# Binder design against PhoU

The target was the phosphate-specific transport system accessory protein PhoU, from Eubacteriales.

Target sequence: MMRGNYTRELDEVSLRIQNMGTQIGEAVEKTRIALENVDAKAARELIDGDEVFDQMNLEIEQECLNMVVLQAPVAGDWRRLASIMRMVADLERIADHCSDIAEYIIKLSQGDKVKLPVNFDNMFRLVIKMLDATVKAFIDLDTDAALKAAGKDDIQDDYFETTVEELVSLMREDPAHISQYVDYLMIAKYLERMSDHTTNLAEWIAYIAKGELTNVQ

Starting minibinder sequence: MTKEEKLEVLRKLKDIFEEGIDGDDAEEVFDEAADFLSDIDGDDEPLVILQKAVYALKAKFDDDDDDDDETKESYKSAVEFFELALDYLIRRLR

Predicted structure:
Amino acid sequence: MMRGNYTRELDEVSLRIQNMGTQIGEAVEKTRIALENVDAKAARELIDGDEVFDQMNLEIEQECLNMVVLQAPVAGDWRRLASIMRMVADLERIADHCSDIAEYIIKLSQGDKVKLPVNFDNMFRLVIKMLDATVKAFIDLDTDAALKAAGKDDIQDDYFETTVEELVSLMREDPAHISQYVDYLMIAKYLERMSDHTTNLAEWIAYIAKGELTNVQ
Amino acid sequence: MTKEEKLEVLRKLKDIFEEGIDGDDAEEVFDEAADFLSDIDGDDEPLVILQKAVYALKAKFDDDDDDDDETKESYKSAVEFFELALDYLIRRLR
Repeated sequence: MMRGNYTRELDEVSLRIQNMGTQIGEAVEKTRIALENVDAKAARELIDGDEVFDQMNLEIEQECLNMVVLQAPVAGDWRRLASIMRMVADLERIADHCSDIAEYIIKLSQGDKVKLPVNFDNMFRLVIKMLDATVKAFIDLDTDAALKAAGKDDIQDDYFETTVEELVSLMREDPAHISQYVDYLMIAKYLERMSDHTTNLAEWIAYIAKGELTNVQ
Repeated sequence: MTKEEKLEVLRKLKDIFEEGIDGDDAEEVFDEAADFLSDIDGDDEPLVILQKAVYALKAKFDDDDDDDDETKESYKSAVEFFELALDYLIRRLR
């Protein structure tokens, strides 16, 4: 009976993580669209809505603590609980970076619109794909799927490097808009950081399944 | 207890678990945490909950003669969990 209640509560926490991941993926897509349109109103809504993700984080952490206090976790369950606590932190950082990008969208809306880097759409979509794949892998406890999703971080690194080179070239060709191109550089860095956080999620999934931390380089 | 006194207790307790993350002996970490908590007077949340959890897990270590490597690795994960939970409680209390 106690084991049945604990397993059910752990499944419920896992579904909260899935819901959080889904809503963060939606926030990333809204951020992509807001940037494409330089939509300051949409960007403000993203910033104002970030508190929801902070609250989800706090609720999941509190539920994990309550489970430990009210239940008697068996030895194997501790890896999953610790990994959940760390995953929630990485998810919250992805959400924070949507707000960080949105602040730059507001700044960009106050000046001339300049050409977006070619790979920005690809960078946003890759974050969403990696996040969706790692959240699904978490629910399924599918280590192979999680590590495959994490491997796509190399693609994001290539997009980031290419985007930096493009922006440097644009600054030379169009120095009147260097401020906007610097803002794009910051946005590209936040996109790269989001991808890094999704690789951390995959490492926590592997830790649950294997009992060892894996360095993803 | 005042808010500042609670934070100091939580930070010291977090230091015990944080130093134990790389260690090989989870039982020693929980022994130290239990000793530290035994001097804390009062029924203040969240300290009462932490005391109960630390004492329950220490009692489980004392009763568990199983030298299964999987079980021992899982208790190292319990050390990691408490360090993370204490970080959460400190953030919440600030």

All structures and outcomes here were predicted by computation, and none was measured in an experiment.

## The surface around target Trp78

Round 1 put methionine in place of the binder's Leu57, on helix 3, and aspartate in place of Glu80, on helix 4. The result was superior by the score and became the baseline, the design to be mutated next. Leu57 had rested against target Trp78, and the longer, flexible methionine also reached target Val68. Asp80 gave up only marginal contacts. Wider hydrophobic coverage may have helped, though neither mutation was tested alone.

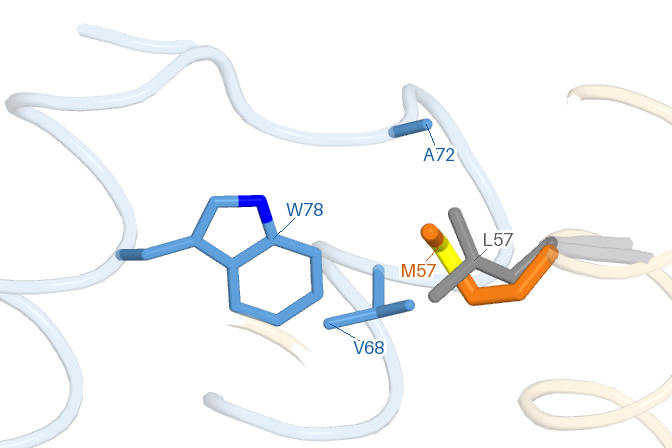
Methionine in place of Leu57 near target Val68 and Trp78, with the old binder laid onto the new pose (old side chain gray, new orange, target residues blue). Throughout, dashed lines are the polar contacts of just the one model drawn; some don't hold up in repeat predictions, and the text doesn't count them.

Round 2 tried threonine in place of Val29, on binder helix 2, and aspartate in place of Ser77, on helix 4. The variant was about level by the score, so the baseline stood. Position 29 stayed clear of the target, and Asp77 lay against target Trp78 as serine had.

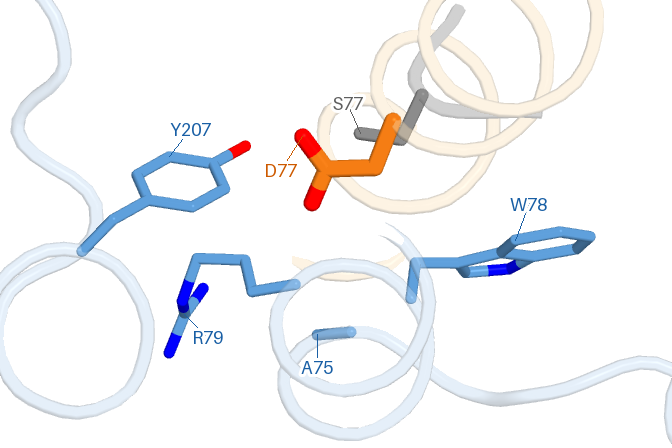
Aspartate in place of Ser77, with target Trp78, Arg79 and Tyr207.

In round 3, binder helix 4 received isoleucine in place of both Ala78 and Ala85. This was far inferior by the score, and no reliable binding arrangement was predicted. Ala78 had sat against target Trp78, while Ala85 grazed target Leu65 and Met85. One or both sites probably lacked room for a branched side chain.

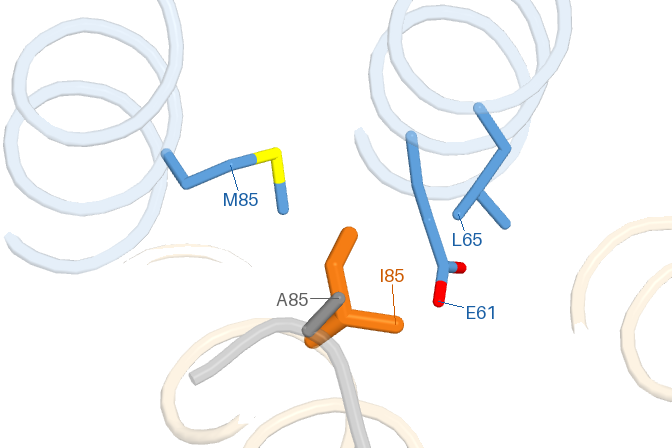
Isoleucine in place of Ala85, with target Glu61, Leu65 and Met85.

## The hydrophobic center and its flanks

Round 4 placed proline in place of Phe81 and methionine in place of Arg92, both on binder helix 4. By the score it was far inferior, and the binder could not be placed with confidence. Phe81 had nestled among target Cys64, Trp78, Leu81, Ala82 and Met85, while Arg92 formed salt bridges with target Glu61 and Glu92. Both ring and charge were gone, and proline may also have distorted the helix.

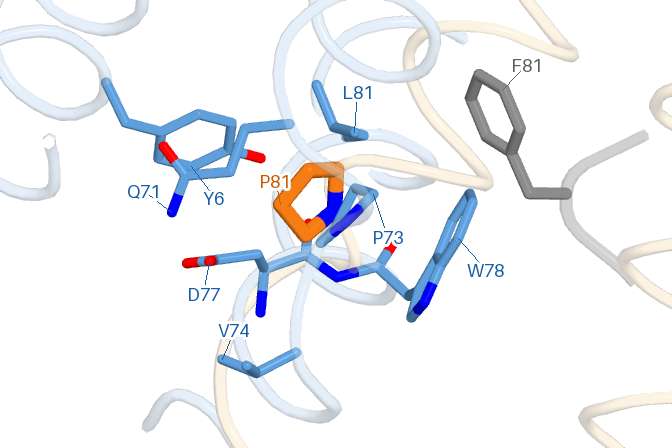
Proline in place of Phe81, with the variant laid onto the earlier design's pose and target Pro73, Trp78 and Leu81 among the residues drawn.

Round 5, on the same helix, combined tyrosine in place of Ser77 with isoleucine in place of Phe81. It proved far inferior by the score, leaving the modelled complex uncertain. Isoleucine perhaps filled the phenylalanine's pocket poorly, or tyrosine crowded target Trp78 where serine had fitted.

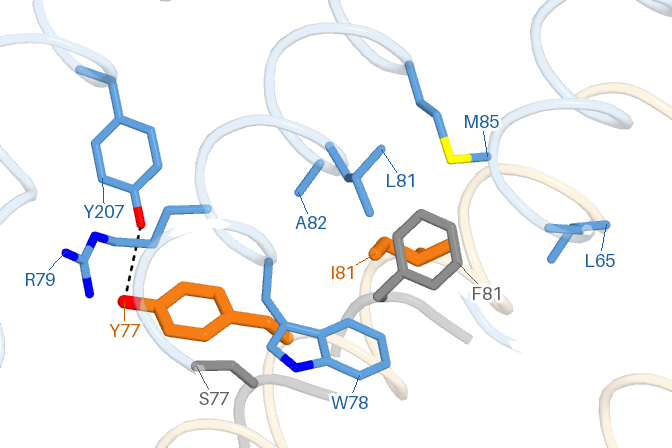
Isoleucine in place of Phe81 and tyrosine in place of Ser77, with target Trp78, Met85 and Tyr207.

Round 6 introduced phenylalanine in place of Ile49, on binder helix 3, and glutamate in place of Arg91, on helix 4. The pair was inferior by the score. Ile49 had touched target Leu65, Asn66 and Val69, but the ring kept only Leu65. Glu91 turned a like-charge encounter with target Arg93 into a salt bridge, which apparently did not offset packing lost at position 49 and elsewhere.

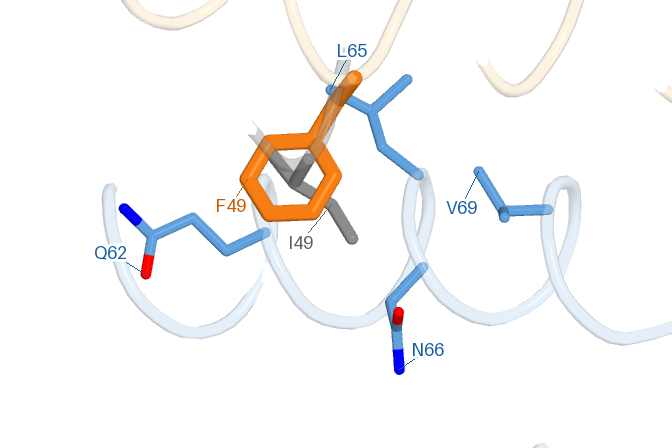
Phenylalanine in place of Ile49, with target Leu65, Asn66 and Val69.

With leucine in place of the binder's Phe81 and alanine in place of Arg91, round 7 was far inferior by the score. No dependable model of the complex emerged. Removing a positive charge near target Arg93 seemed unlikely to harm the interface, so suspicion fell on the missing ring at position 81, although that mutation was not isolated.

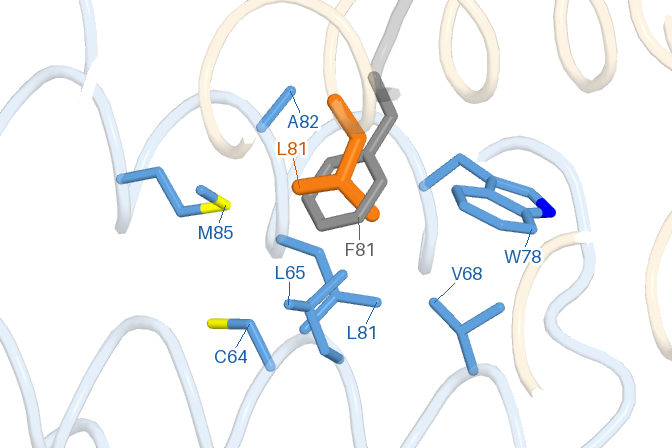
Leucine in place of Phe81, with target Cys64, Trp78, Leu81 and Met85.

Round 8 paired serine in place of Ala56, on binder helix 3, with proline in place of Arg91. It came out inferior by the score. Where alanine had only brushed the target, serine hydrogen-bonded to the backbone of target Val68. Pro91 made no lasting contact, and binder Arg92 lost its salt bridge to target Glu61, possibly because proline disturbed that helical turn.

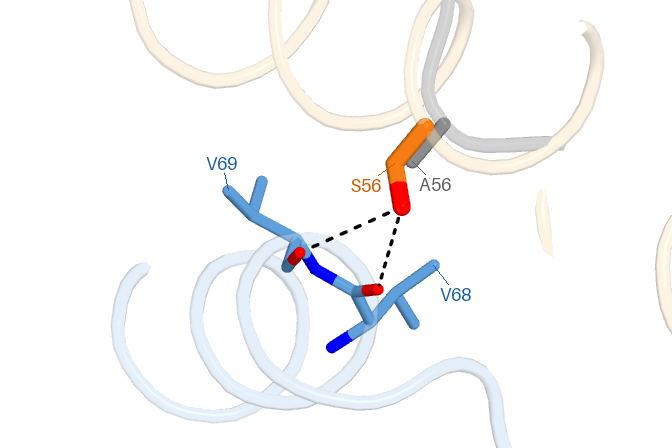
Serine in place of Ala56, with target Val68 and Val69.

Round 9 put tryptophan in place of both Phe82 and Leu84 on binder helix 4. The design was far inferior by the score, with no trustworthy position on the target. Phe82 had leaned on target Val68 and Trp78, and Leu84 on target Ala82 and Arg86. At least one of the larger rings may have been too bulky.

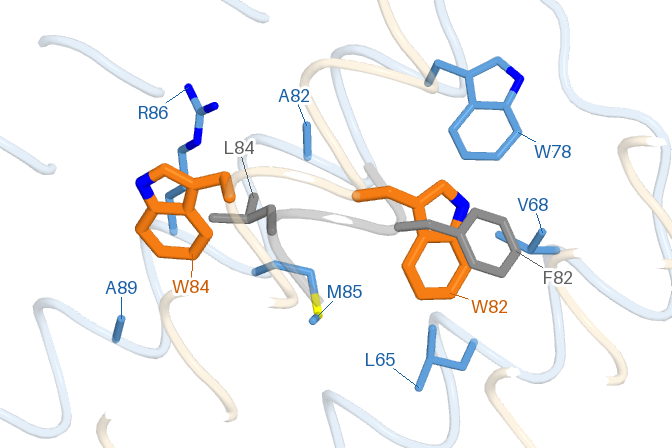
Tryptophan in place of Phe82 and Leu84, with target Val68, Trp78, Ala82 and Arg86.

In round 10, the same helix took methionine in place of both Ser74 and Ala85. By the score, this was inferior. Met74 lay against target Val74 and Trp78 but lost serine's hydrogen bond to Trp78 and its contact with target Ala75. Met85 pressed on target Glu61, Leu65 and Met85, where alanine had made little contact. More packing evidently did not ensure a better fit.

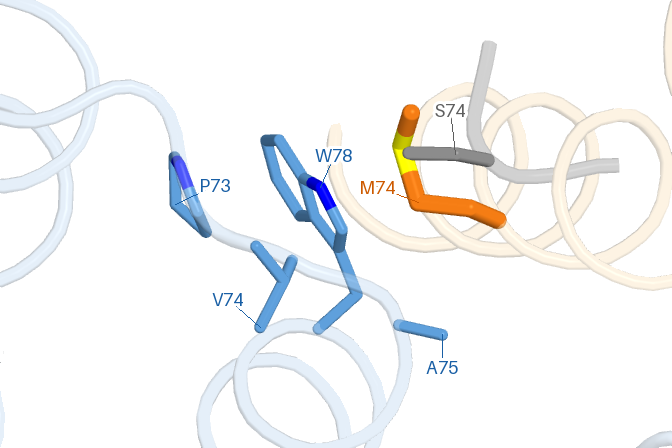
Methionine in place of Ser74, with target Val74, Ala75 and Trp78.

Round 11 tested valine in place of Ala78 and methionine in place of Leu89, also on binder helix 4. The outcome was inferior by the score. Position 78 still met target Trp78, and position 89 still skimmed target Glu61 and Leu65. Other contacts were both gained and lost, offering no clear explanation.

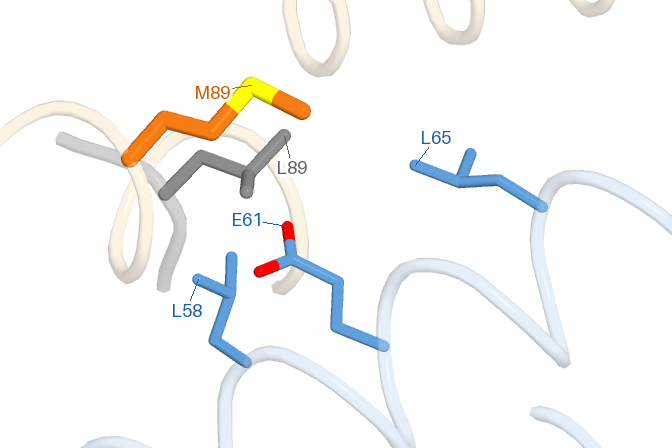
Methionine in place of Leu89, with target Leu58, Glu61 and Leu65.

## The polar patch around target Glu61

Round 12 set histidine in place of Tyr88 and phenylalanine in place of Arg92, near the end of binder helix 4. It was superior by the score and replaced the round 1 design as the baseline. Tyr88 had lain against target Met85 and Ala89, whereas histidine, which can donate and accept hydrogen bonds, formed them with target Asn57 and Glu61 and touched Leu58. Phe92 gave up arginine's hydrogen bonds and salt bridges and rested on target Asp54 and Leu58. Binder Asp80 also gained a salt bridge with target Arg86. Histidine plausibly took over the polar role while phenylalanine covered the neighboring leucine.

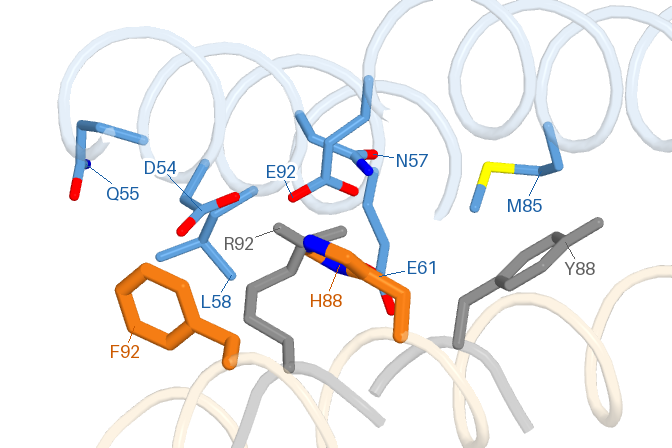
Histidine in place of Tyr88 and phenylalanine in place of Arg92, with target Asp54, Asn57, Leu58 and Glu61.

Round 13 used asparagine in place of the binder's Ile49 and aspartate in place of Ser77. Superior by the score, it became the new baseline. Asn49 traded isoleucine's packing on target Leu65 and Asn66 for a hydrogen bond to target Gln62, which also bonded to the backbone of binder Pro46. Asp77 kept target Trp78, reached target Arg79 and hydrogen-bonded to target Tyr207. The same aspartate had brought no gain in round 2, so the benefit may have depended on Asn49 or on the changed background.

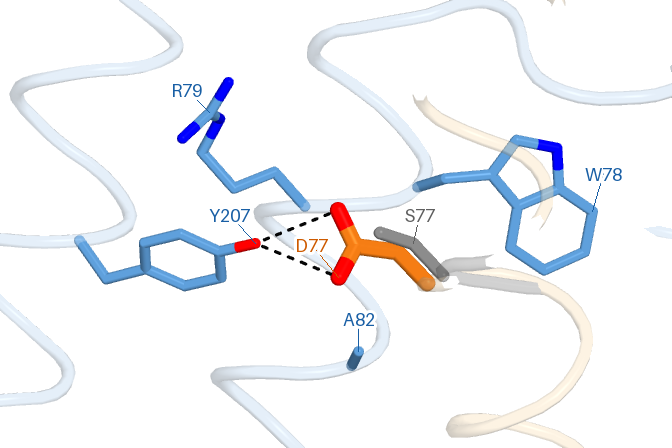
Aspartate in place of Ser77, with target Trp78, Arg79, Ala82 and Tyr207.

In round 14, the binder received valine in place of His88 and arginine in place of Phe92. This combination was far inferior by the score. In the baseline, His88 had hydrogen-bonded to target Asp54, Asn57 and Glu61, whereas the nonpolar valine touched target Arg86. Arg92 engaged target Asn57 and Glu61 but apparently could not replace the histidine's network, and binder Pro46 and Leu50 lost contacts as well.

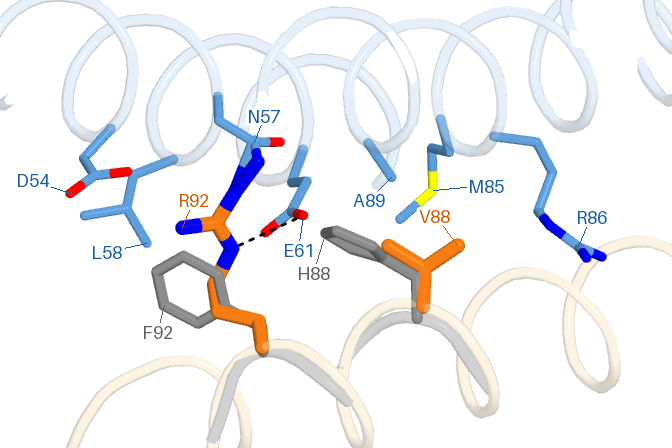
Valine in place of His88 and arginine in place of Phe92, with target Asn57, Glu61 and Arg86 and the old binder laid onto the new pose.

## The edge at target Val68 and Val69

Round 15 gave binder helix 3 asparagine in place of Tyr55 and valine in place of Ala56. By the score, the variant was far inferior. Neither residue at position 55 held a contact with the target, and Val56 met target Val69 more fully than alanine had. However, binder Pro46 and Leu50 parted from target Gln62 and Leu65, respectively. Added bulk may have nudged the helix, or losing tyrosine may have unsettled the binder's fold.

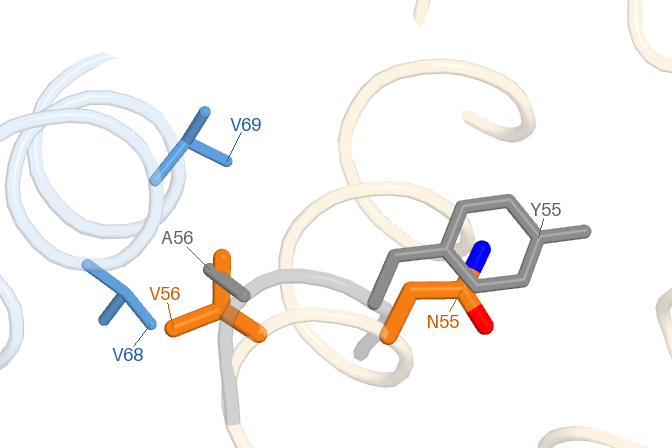
Valine in place of Ala56 and asparagine in place of Tyr55, with target Val68 and Val69.

Round 16 tried glutamate in place of Lys52 and isoleucine in place of Ala53 on the same helix. It was far inferior by the score, and the binder's placement became unreliable. Lys52 had lain along target Val69, and Ala53 against target Val68. Isoleucine could have crowded this close approach, while glutamate shortened a packing side chain and reversed its charge.

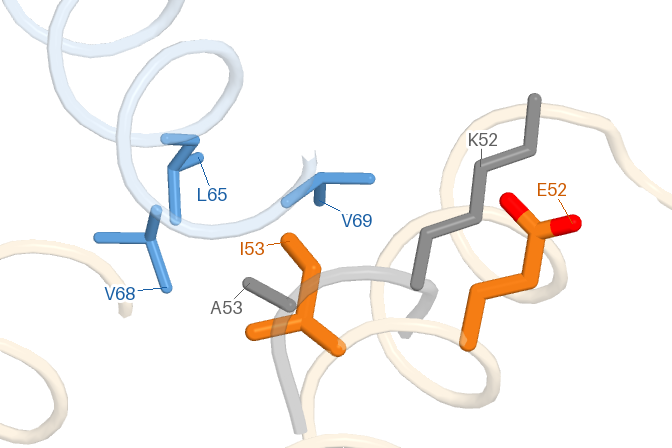
Isoleucine in place of Ala53 and glutamate in place of Lys52, with target Leu65, Val68 and Val69.

## The whole interface

The best design came from round 13 and was far superior to the start by the score, with a confidently predicted interface. It carried Met57 and Asp80 from round 1, His88 and Phe92 from round 12, and Asn49 and Asp77 from round 13.

Final sequence: MTKEEKLEVLRKLKDIFEEGIDGDDAEEVFDEAADFLSDIDGDDEPLVNLQKAVYAMKAKFDDDDDDDDETKESYKDAVDFFELALDHLIRFLR

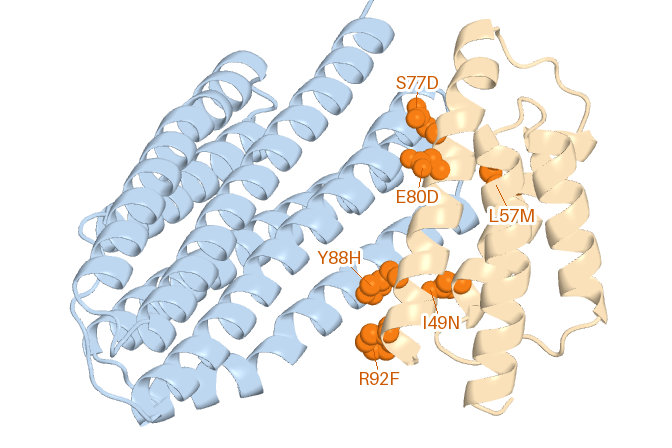
The final complex, with the target pale blue, the binder pale orange and side chains that differ from the start as orange spheres.

The predictions favored a binder with a hydrophobic center: Phe81 in the pocket between target Leu65, Trp78 and Met85, supported by Met57, Phe82 and Leu84. Around it they favored matched polar groups, with binder His88 facing target Asp54, Asn57 and Glu61, Asn49 facing target Gln62, Asp77 beside target Arg79 and Tyr207, and Asp80 paired with target Arg86. An aromatic ring at binder position 92 covered target Leu58.

Mutations came in pairs, so preferences at single positions remained inferences. Within that limit, the predictions favored keeping alanine at binder positions 53, 56, 78 and 85. They disfavored proline in helix 4, tryptophans at positions 82 and 84 together, and replacing Phe81 or His88 with aliphatic side chains.